The target was the replication initiator A N-terminal domain-containing protein from Staphylococcus. Its binding site combined the face of a helix, an adjoining loop and a stretch near the C-terminus.

Target sequence: MGQPNTKHFVIDKILFEKEEYRSLSDGAKLTYGILDDYIKVAIDNKWIDQDGIYIWISSEQLGYILNKSNNTVSKIKKELEEVGLLKQKRVGRSQPNKLYIAEPTE

Starting binder, a 94-residue minibinder: SREELERKVIFYLRQMRQVARYSRDEDPSLEVFEILAENVIEVLREINMSFSEFAEKAKKEGESLEEYLEEFRELFPKGPFSRAVKKAVERLPQ

The two are predicted to dock like this:
Amino acid sequence: MGQPNTKHFVIDKILFEKEEYRSLSDGAKLTYGILDDYIKVAIDNKWIDQDGIYIWISSEQLGYILNKSNNTVSKIKKELEEVGLLKQKRVGRSQPNKLYIAEPTE
Amino acid sequence: SREELERKVIFYLRQMRQVARYSRDEDPSLEVFEILAENVIEVLREINMSFSEFAEKAKKEGESLEEYLEEFRELFPKGPFSRAVKKAVERLPQ
């Protein structure tokens, strides 16, 4: 499995403090922290292109981690896109989208 | 569009900060940091905007490019990363 080999991931407090991010659901905040933990994996695998560093995991894998349906994962991704914490790029048929995240703005 | 490209530069800088964060705790991929820096340079060149012009515009939107650069220099005062930061700064459009 392409998961980070760590015991913990961190949820940034700013997601609860900045007005822009307070609208994010608990699931979206949790998912952001999980994706942030995957940045190390992305760097080690050199998952990077002209749009930036990307995390390349499927919605099914995220759903398994979160214990949520694909529909719920899709909604969470949309929440994160709306506040500028996530961008997605379609790669092709039967392939996961590339997921680009960045640090929250202060 | 130009606005879209400007947002890409900010996105790359935020990702460079993420790489720098991991550099403090673990050995980072210097190559990844350099690729992000090249992406910044390419976009600024494409929109024909100097670093100074972009920095001023970004500051009005709450981003300080000078603080990003200062943070990178403070985290990596010497060694390969420091040389990568210096190289990237020298290549920025004037």

The binder met the site with its first two helices, covering target residues that included the nonpolar I43, I48, I53 and I101 and the charged D36, K46, D51 and E103. All structures and effects described here were computed, not measured. Each step edited the parent sequence, meaning the best design up to that point.

## Step 1

The R14M, R21N, Y22I, E31D variant was predicted to bind less tightly than the parent sequence. In the binder's first helix, R14 had rested on target A102 and T105, R21 had paired with target E103, and Y22 had touched target I39. In its second, E31 had paired with target K46. The variant could not be placed reliably, so the contributions of lost charge and altered shape remained unresolved.

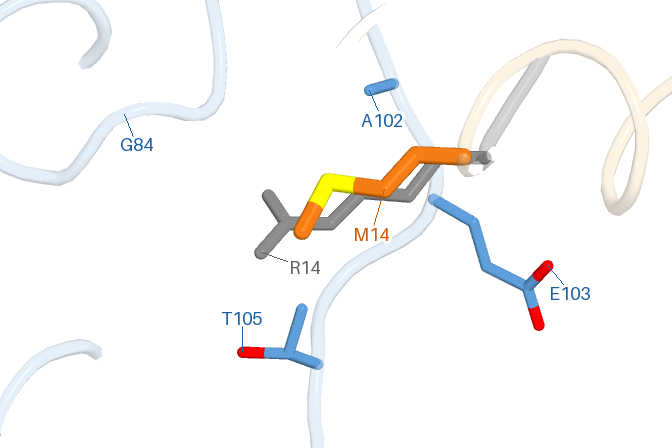
R14M beside target G84, A102, E103 and T105, with the old side chain gray, the new one orange and target residues blue. Dashes in these pictures mark polar contacts in a single prediction; some don't hold up in repeat predictions, and the text doesn't count them.

## Step 2

Modelling L36S suggested much poorer binding. Binder L36, in the second helix, had lain against target I48, G52 and I53. No dependable complex emerged, but small, polar serine probably left this nonpolar patch uncovered.

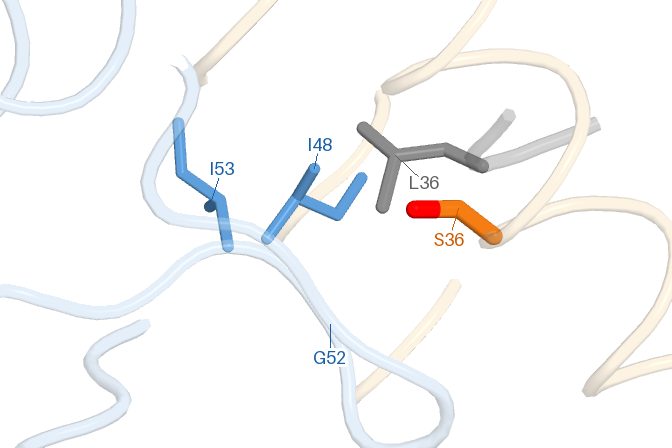
L36S beside target I48, G52 and I53.

## Step 3

L36I vs. the parent sequence: far weaker, by prediction. Isoleucine kept leucine's size and nonpolar character, yet its placement on the target was uncertain. It branches closer to the backbone, which suggested that the patch around target G52 needed leucine's particular shape.

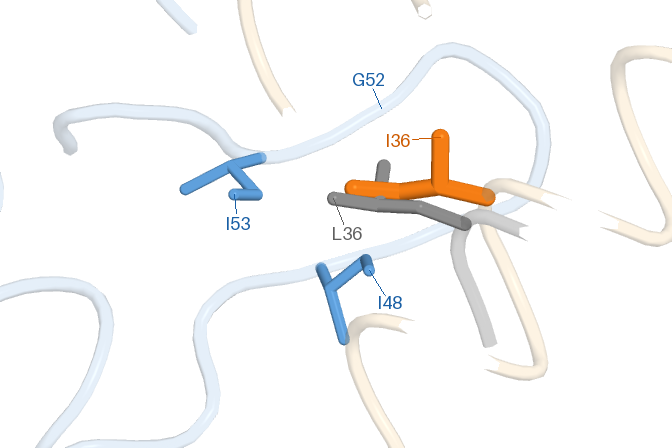
L36I beside target I48, G52 and I53.

## Step 4

As I read the prediction, E31W was a large loss for binding. Binder E31 had leaned on target K46 and formed a salt bridge with it. Tryptophan brought bulk and no charge, and either could have explained why the model found no convincing arrangement.

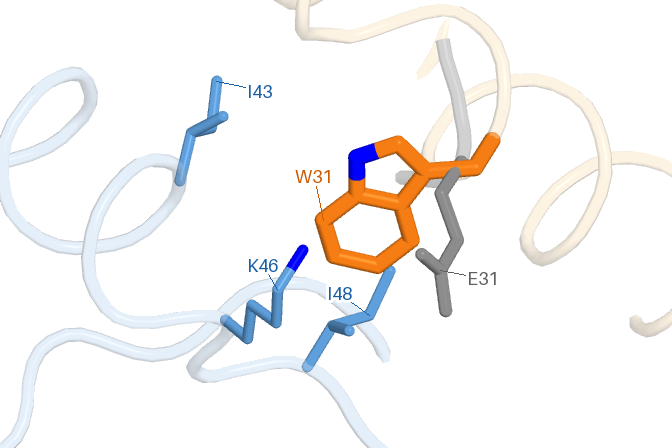
E31W beside target I43, K46 and I48.

## Step 5

The K8R, V32M, L36N, E63K variant was expected to bind far less tightly than the parent sequence. Binder K8 had paired with target D51, V32 had nestled among target I43, I48 and I53, and the loop residue E63 had only grazed target T105. Without a reliable structure, I suspected the polar asparagine replacing binder L36, given steps 2 and 3, but it was not isolated.

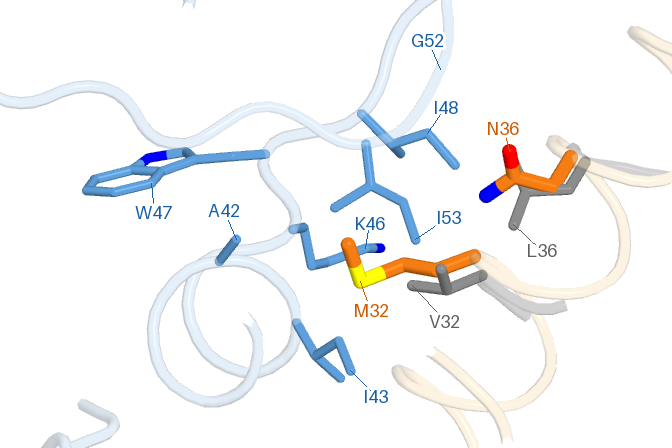
V32M and L36N near target I43, I48, G52 and I53.

## Step 6

Modelling R17I with E63K suggested poorer binding. Binder R17, in the first helix, had formed a salt bridge with target E103, which isoleucine could not supply. That seemed a likelier cause than the edit to the binder's peripheral E63, although the new contacts could not be trusted.

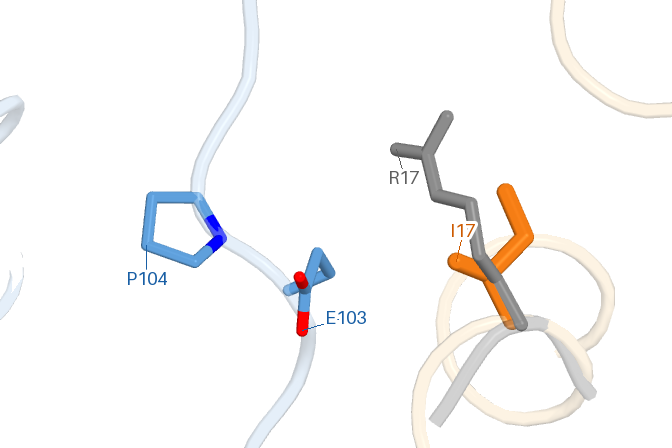
R17I beside target E103 and P104.

## Step 7

R14K, Q15E, S29A and V32N vs. the parent sequence: much weaker in the calculation, with no settled binding mode. Binder Q15 had hydrogen-bonded to the backbones of target I53 and I101, and glutamate lacks glutamine's donor group. V32N put a polar amide among the target's isoleucines. Both looked harsher than keeping a positive charge at binder position 14 or trimming S29, which had just brushed target I43.

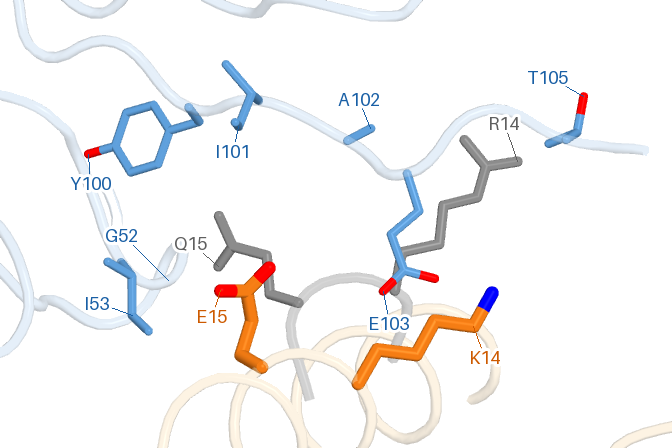
Q15E and R14K near target I53, I101, A102 and T105.

## Step 8

I took K8H with Q15I as a large predicted loss. Mostly neutral histidine was a poor substitute for lysine opposite target D51, and isoleucine could not make the side-chain hydrogen bonds of binder Q15. The complex was too uncertain to show which mattered more.

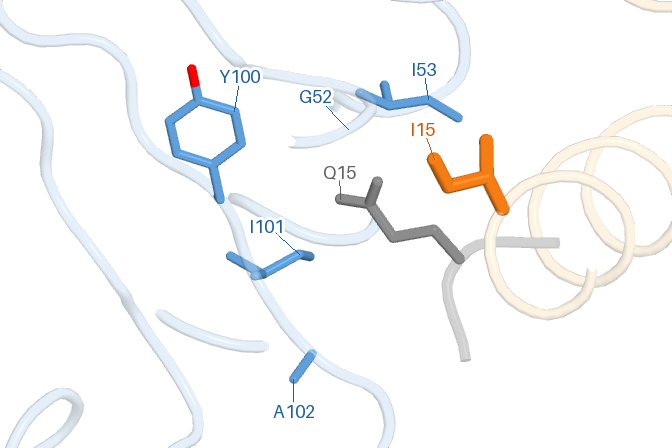
Q15I near target G52, I53 and I101.

## Step 9

The R17Y, R21Q variant was predicted to bind less tightly than the parent sequence. Both binder arginines had formed salt bridges with target E103, and both replacements were neutral. No credible placement resulted, consistent with this acidic part of the target preferring a positive partner.

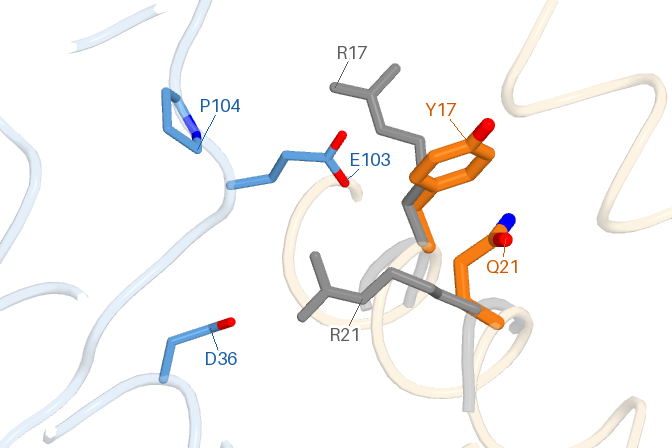
R17Y and R21Q near target D36, E103 and P104.

## Step 10

Modelling K8R, Q18D, V19L and E31L together suggested much poorer binding and left the geometry unresolved. Binder Q18 had hydrogen-bonded to target D36 and touched E103, so aspartate risked repulsion from both. E31L also removed the charge facing target K46, while V19L added bulk against target I43. No single cause could be singled out.

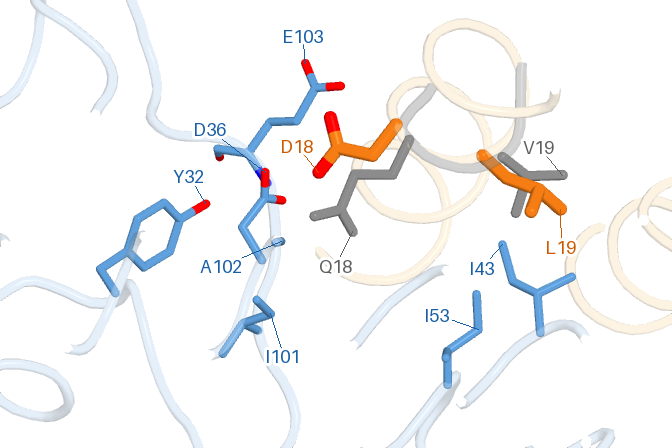
Q18D and V19L, laid onto the earlier design's pose, near target D36, I43, I53 and E103.

## Step 11

Q18L and Y22F vs. the parent sequence: stronger, by prediction. Binder L18 gave up the hydrogen bond to target D36 but lay against target I39, I101, A102 and E103, suggesting that this spot suited a nonpolar side chain. Binder F22 met target K40 and I43, where tyrosine had met I39, and binder R14 gained a hydrogen bond to the backbone of target G84. Both edits were carried forward, with the credit undivided.

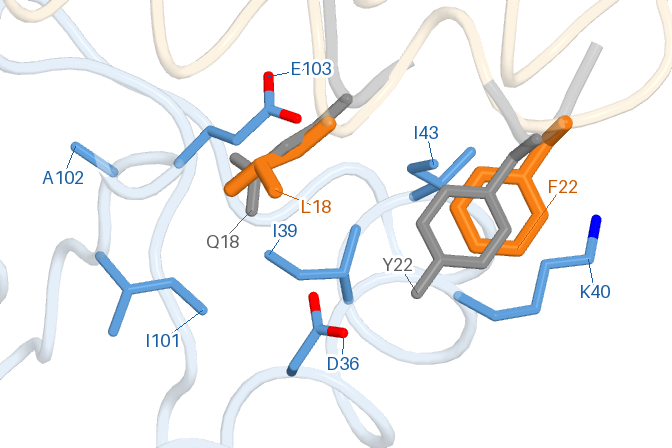
Q18L and Y22F near target I39, K40, I43, I101, A102 and E103.

## Step 12

To my eye, R14H with L18S was a computed loss for binding. Binder R14 had hydrogen-bonded to the backbones of target G84 and E103, whereas histidine only rested on E103. Serine hardly reached the surface that leucine had covered. Binder F11 also lost target K87, Y100 and I101, so the shorter side chains seemed to loosen the first helix's hold.

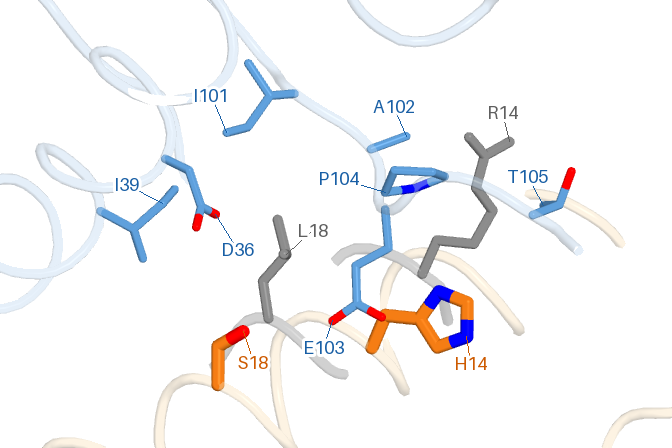
R14H and L18S near target I39, I101, A102, E103 and T105.

## Step 13

The Y12F, L18I, E31I, L36N variant was expected to bind far less tightly than the parent sequence. Binder Y12 lost its hydroxyl, the likely source of its hydrogen bond to the target Q50 backbone, and L18 changed shape. Binder E31 and L36, each sensitive when edited alone, were also replaced. The model offered no firm complex to separate these effects.

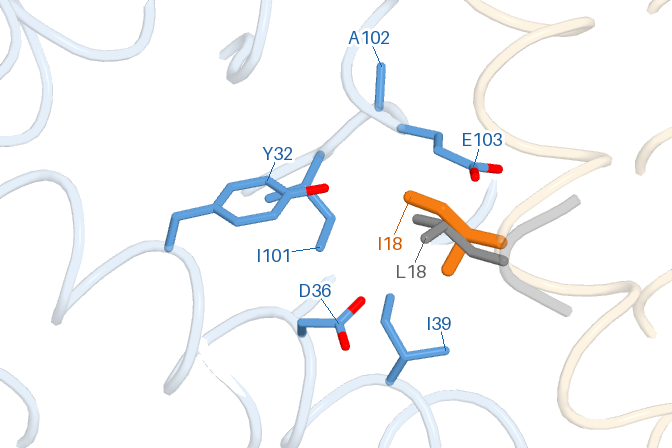
L18I near target I39, I101, A102 and E103.

## Step 14

Modelling N39L suggested better binding. Binder N39, in the second helix, had hydrogen-bonded to the backbone of target D49, and leucine instead lay against target Q50. Nonpolar contact with this loop was apparently worth more than the hydrogen bond, and leucine may also have steadied the helix. The edit was kept.

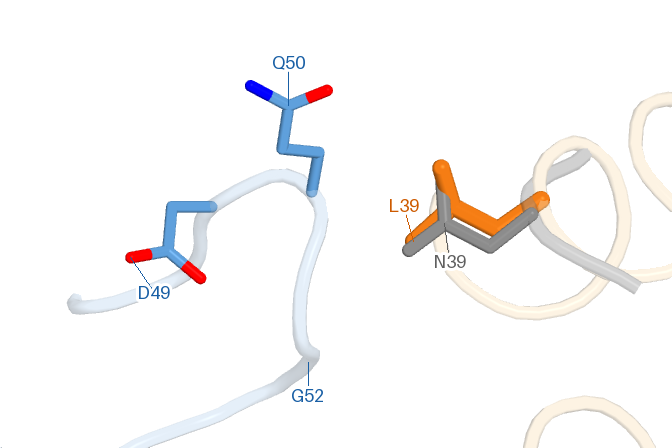
N39L beside target D49, Q50 and G52.

## Step 15

F22Y, E26N, P28K and E66I vs. the parent sequence: stronger in the calculation. The restored binder Y22 spanned target I39, K40 and I43. In the loop after it, E26 had made no lasting contact, but N26 hydrogen-bonded to target D44. Binder K28 touched D44 and bonded to its backbone, whereas proline had rested on target I43. Removing an acid and adding a base plausibly suited that aspartate. Binder V19 and V32 also gained contact with target I53, while I66 stayed off the interface. All four edits were carried forward as a group.

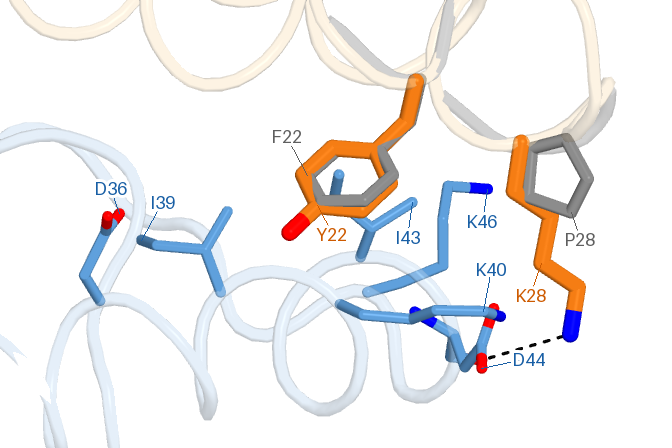
F22Y and P28K near target I39, K40, I43 and D44.

## Step 16

I read R17K, Y68F, F76E and A84E as a predicted loss. Binder K17 still touched target E103 but no longer formed the salt bridge, so positive charge alone may not have sufficed. Binder position 68 lost a faint contact with target E106. The two new glutamates made no lasting target contact, but could have unsettled the binder's fold.

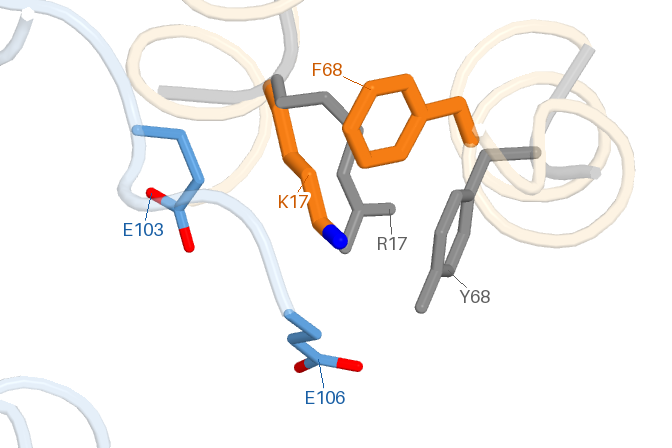
R17K and Y68F near target E103 and E106.

## Step 17

The F11M, R14E, R21Y, V32I variant was predicted to bind far less tightly than the parent sequence. Binder F11 had covered target K87, Y100, I101 and A102, but methionine shifted to D51 and G52. Binder E14 and Y21 lost steady contact, including the salt bridge R21 had by then formed with target D36. Binder Q15 lost its bond to target I101. Although binder I32 added contact with target K46 and I48, this evidently did not offset the first helix's losses.

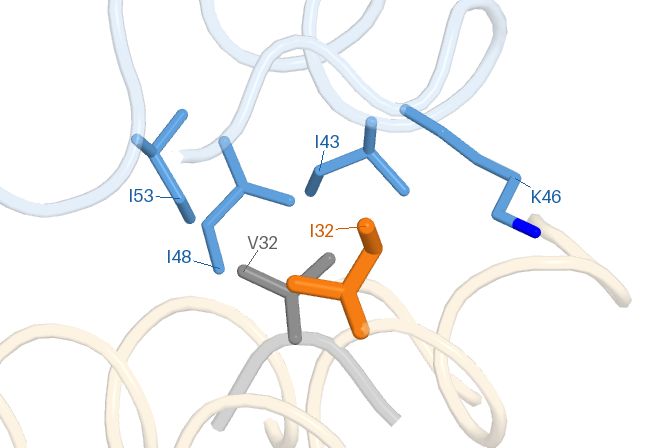
V32I beside target I43, K46, I48 and I53.

## Step 18

Modelling Y12L with L75K suggested poorer binding. Binder Y12 had lain over target D51 and G52 and bonded to the Q50 backbone, whereas leucine only skimmed the loop. Binder K8 picked up a bond to that backbone, but V32 lost target I53. Binder position 75 stayed off the interface, though a charge there may have affected the fold.

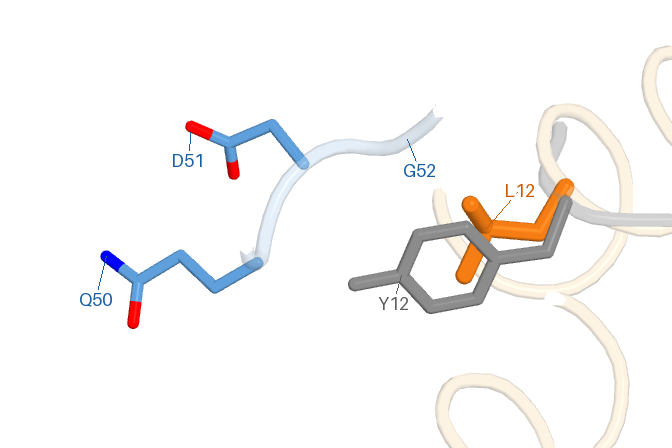
Y12L beside target Q50, D51 and G52.

## Step 19

K57Y vs. the parent sequence: weaker, by prediction. Neither side chain at this position in the binder's third helix made steady contact with the target, so the contacts did not explain the result.

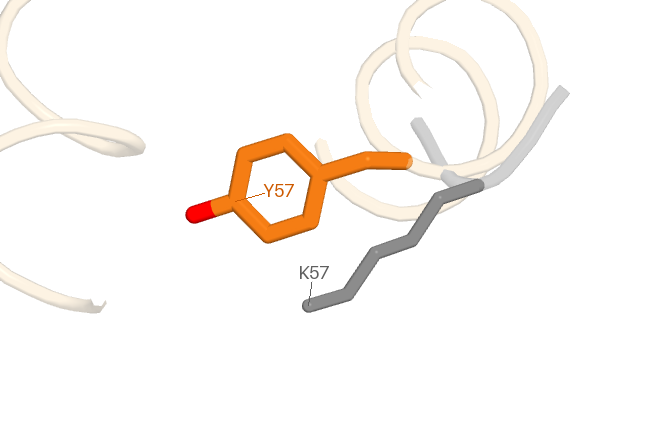
K57Y, with no target residue close enough to be drawn.

## The final design

The best design came from step 15 and was predicted to bind far better than the start, with a confidently modelled interface. Its net edits were Q18L, E26N, P28K, N39L and E66I.

Final binder: SREELERKVIFYLRQMRLVARYSRDNDKSLEVFEILAELVIEVLREINMSFSEFAEKAKKEGESLIEYLEEFRELFPKGPFSRAVKKAVERLPQ

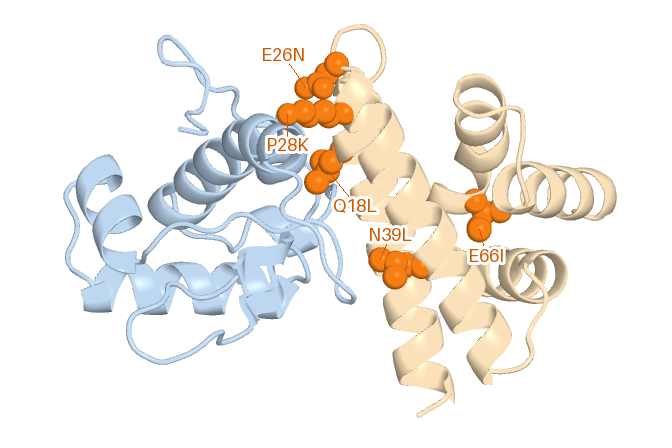
The final complex, with the target pale blue, the binder pale orange and side chains that differ from the start as orange spheres.

## What this target wants

The predictions favored well-fitted nonpolar side chains: binder L36 against target I48 and G52, L39 against Q50, L18 against I39 and I101, and V19 and V32 against I43 and I53. Binder aromatics F11, Y12 and Y22 covered the flanking surfaces.

They also favored specific polar partners. Binder R14 and Q15 bonded to the target's backbone, K8, R17 and R21 paired with target D51, E103 and D36, and E31 paired with target K46. Binder N26 and K28 engaged target D44.

The clearest evidence came from single edits, which favored leucine at binder positions 36 and 39 and glutamate over tryptophan at 31. Grouped edits argued more tentatively against removing the first helix's arginines, replacing binder F11, Y12 or Q15, or putting small polar or acidic residues at position 18. Even a swap as mild as L36I, or an edit off the interface such as K57Y, was predicted to cost binding.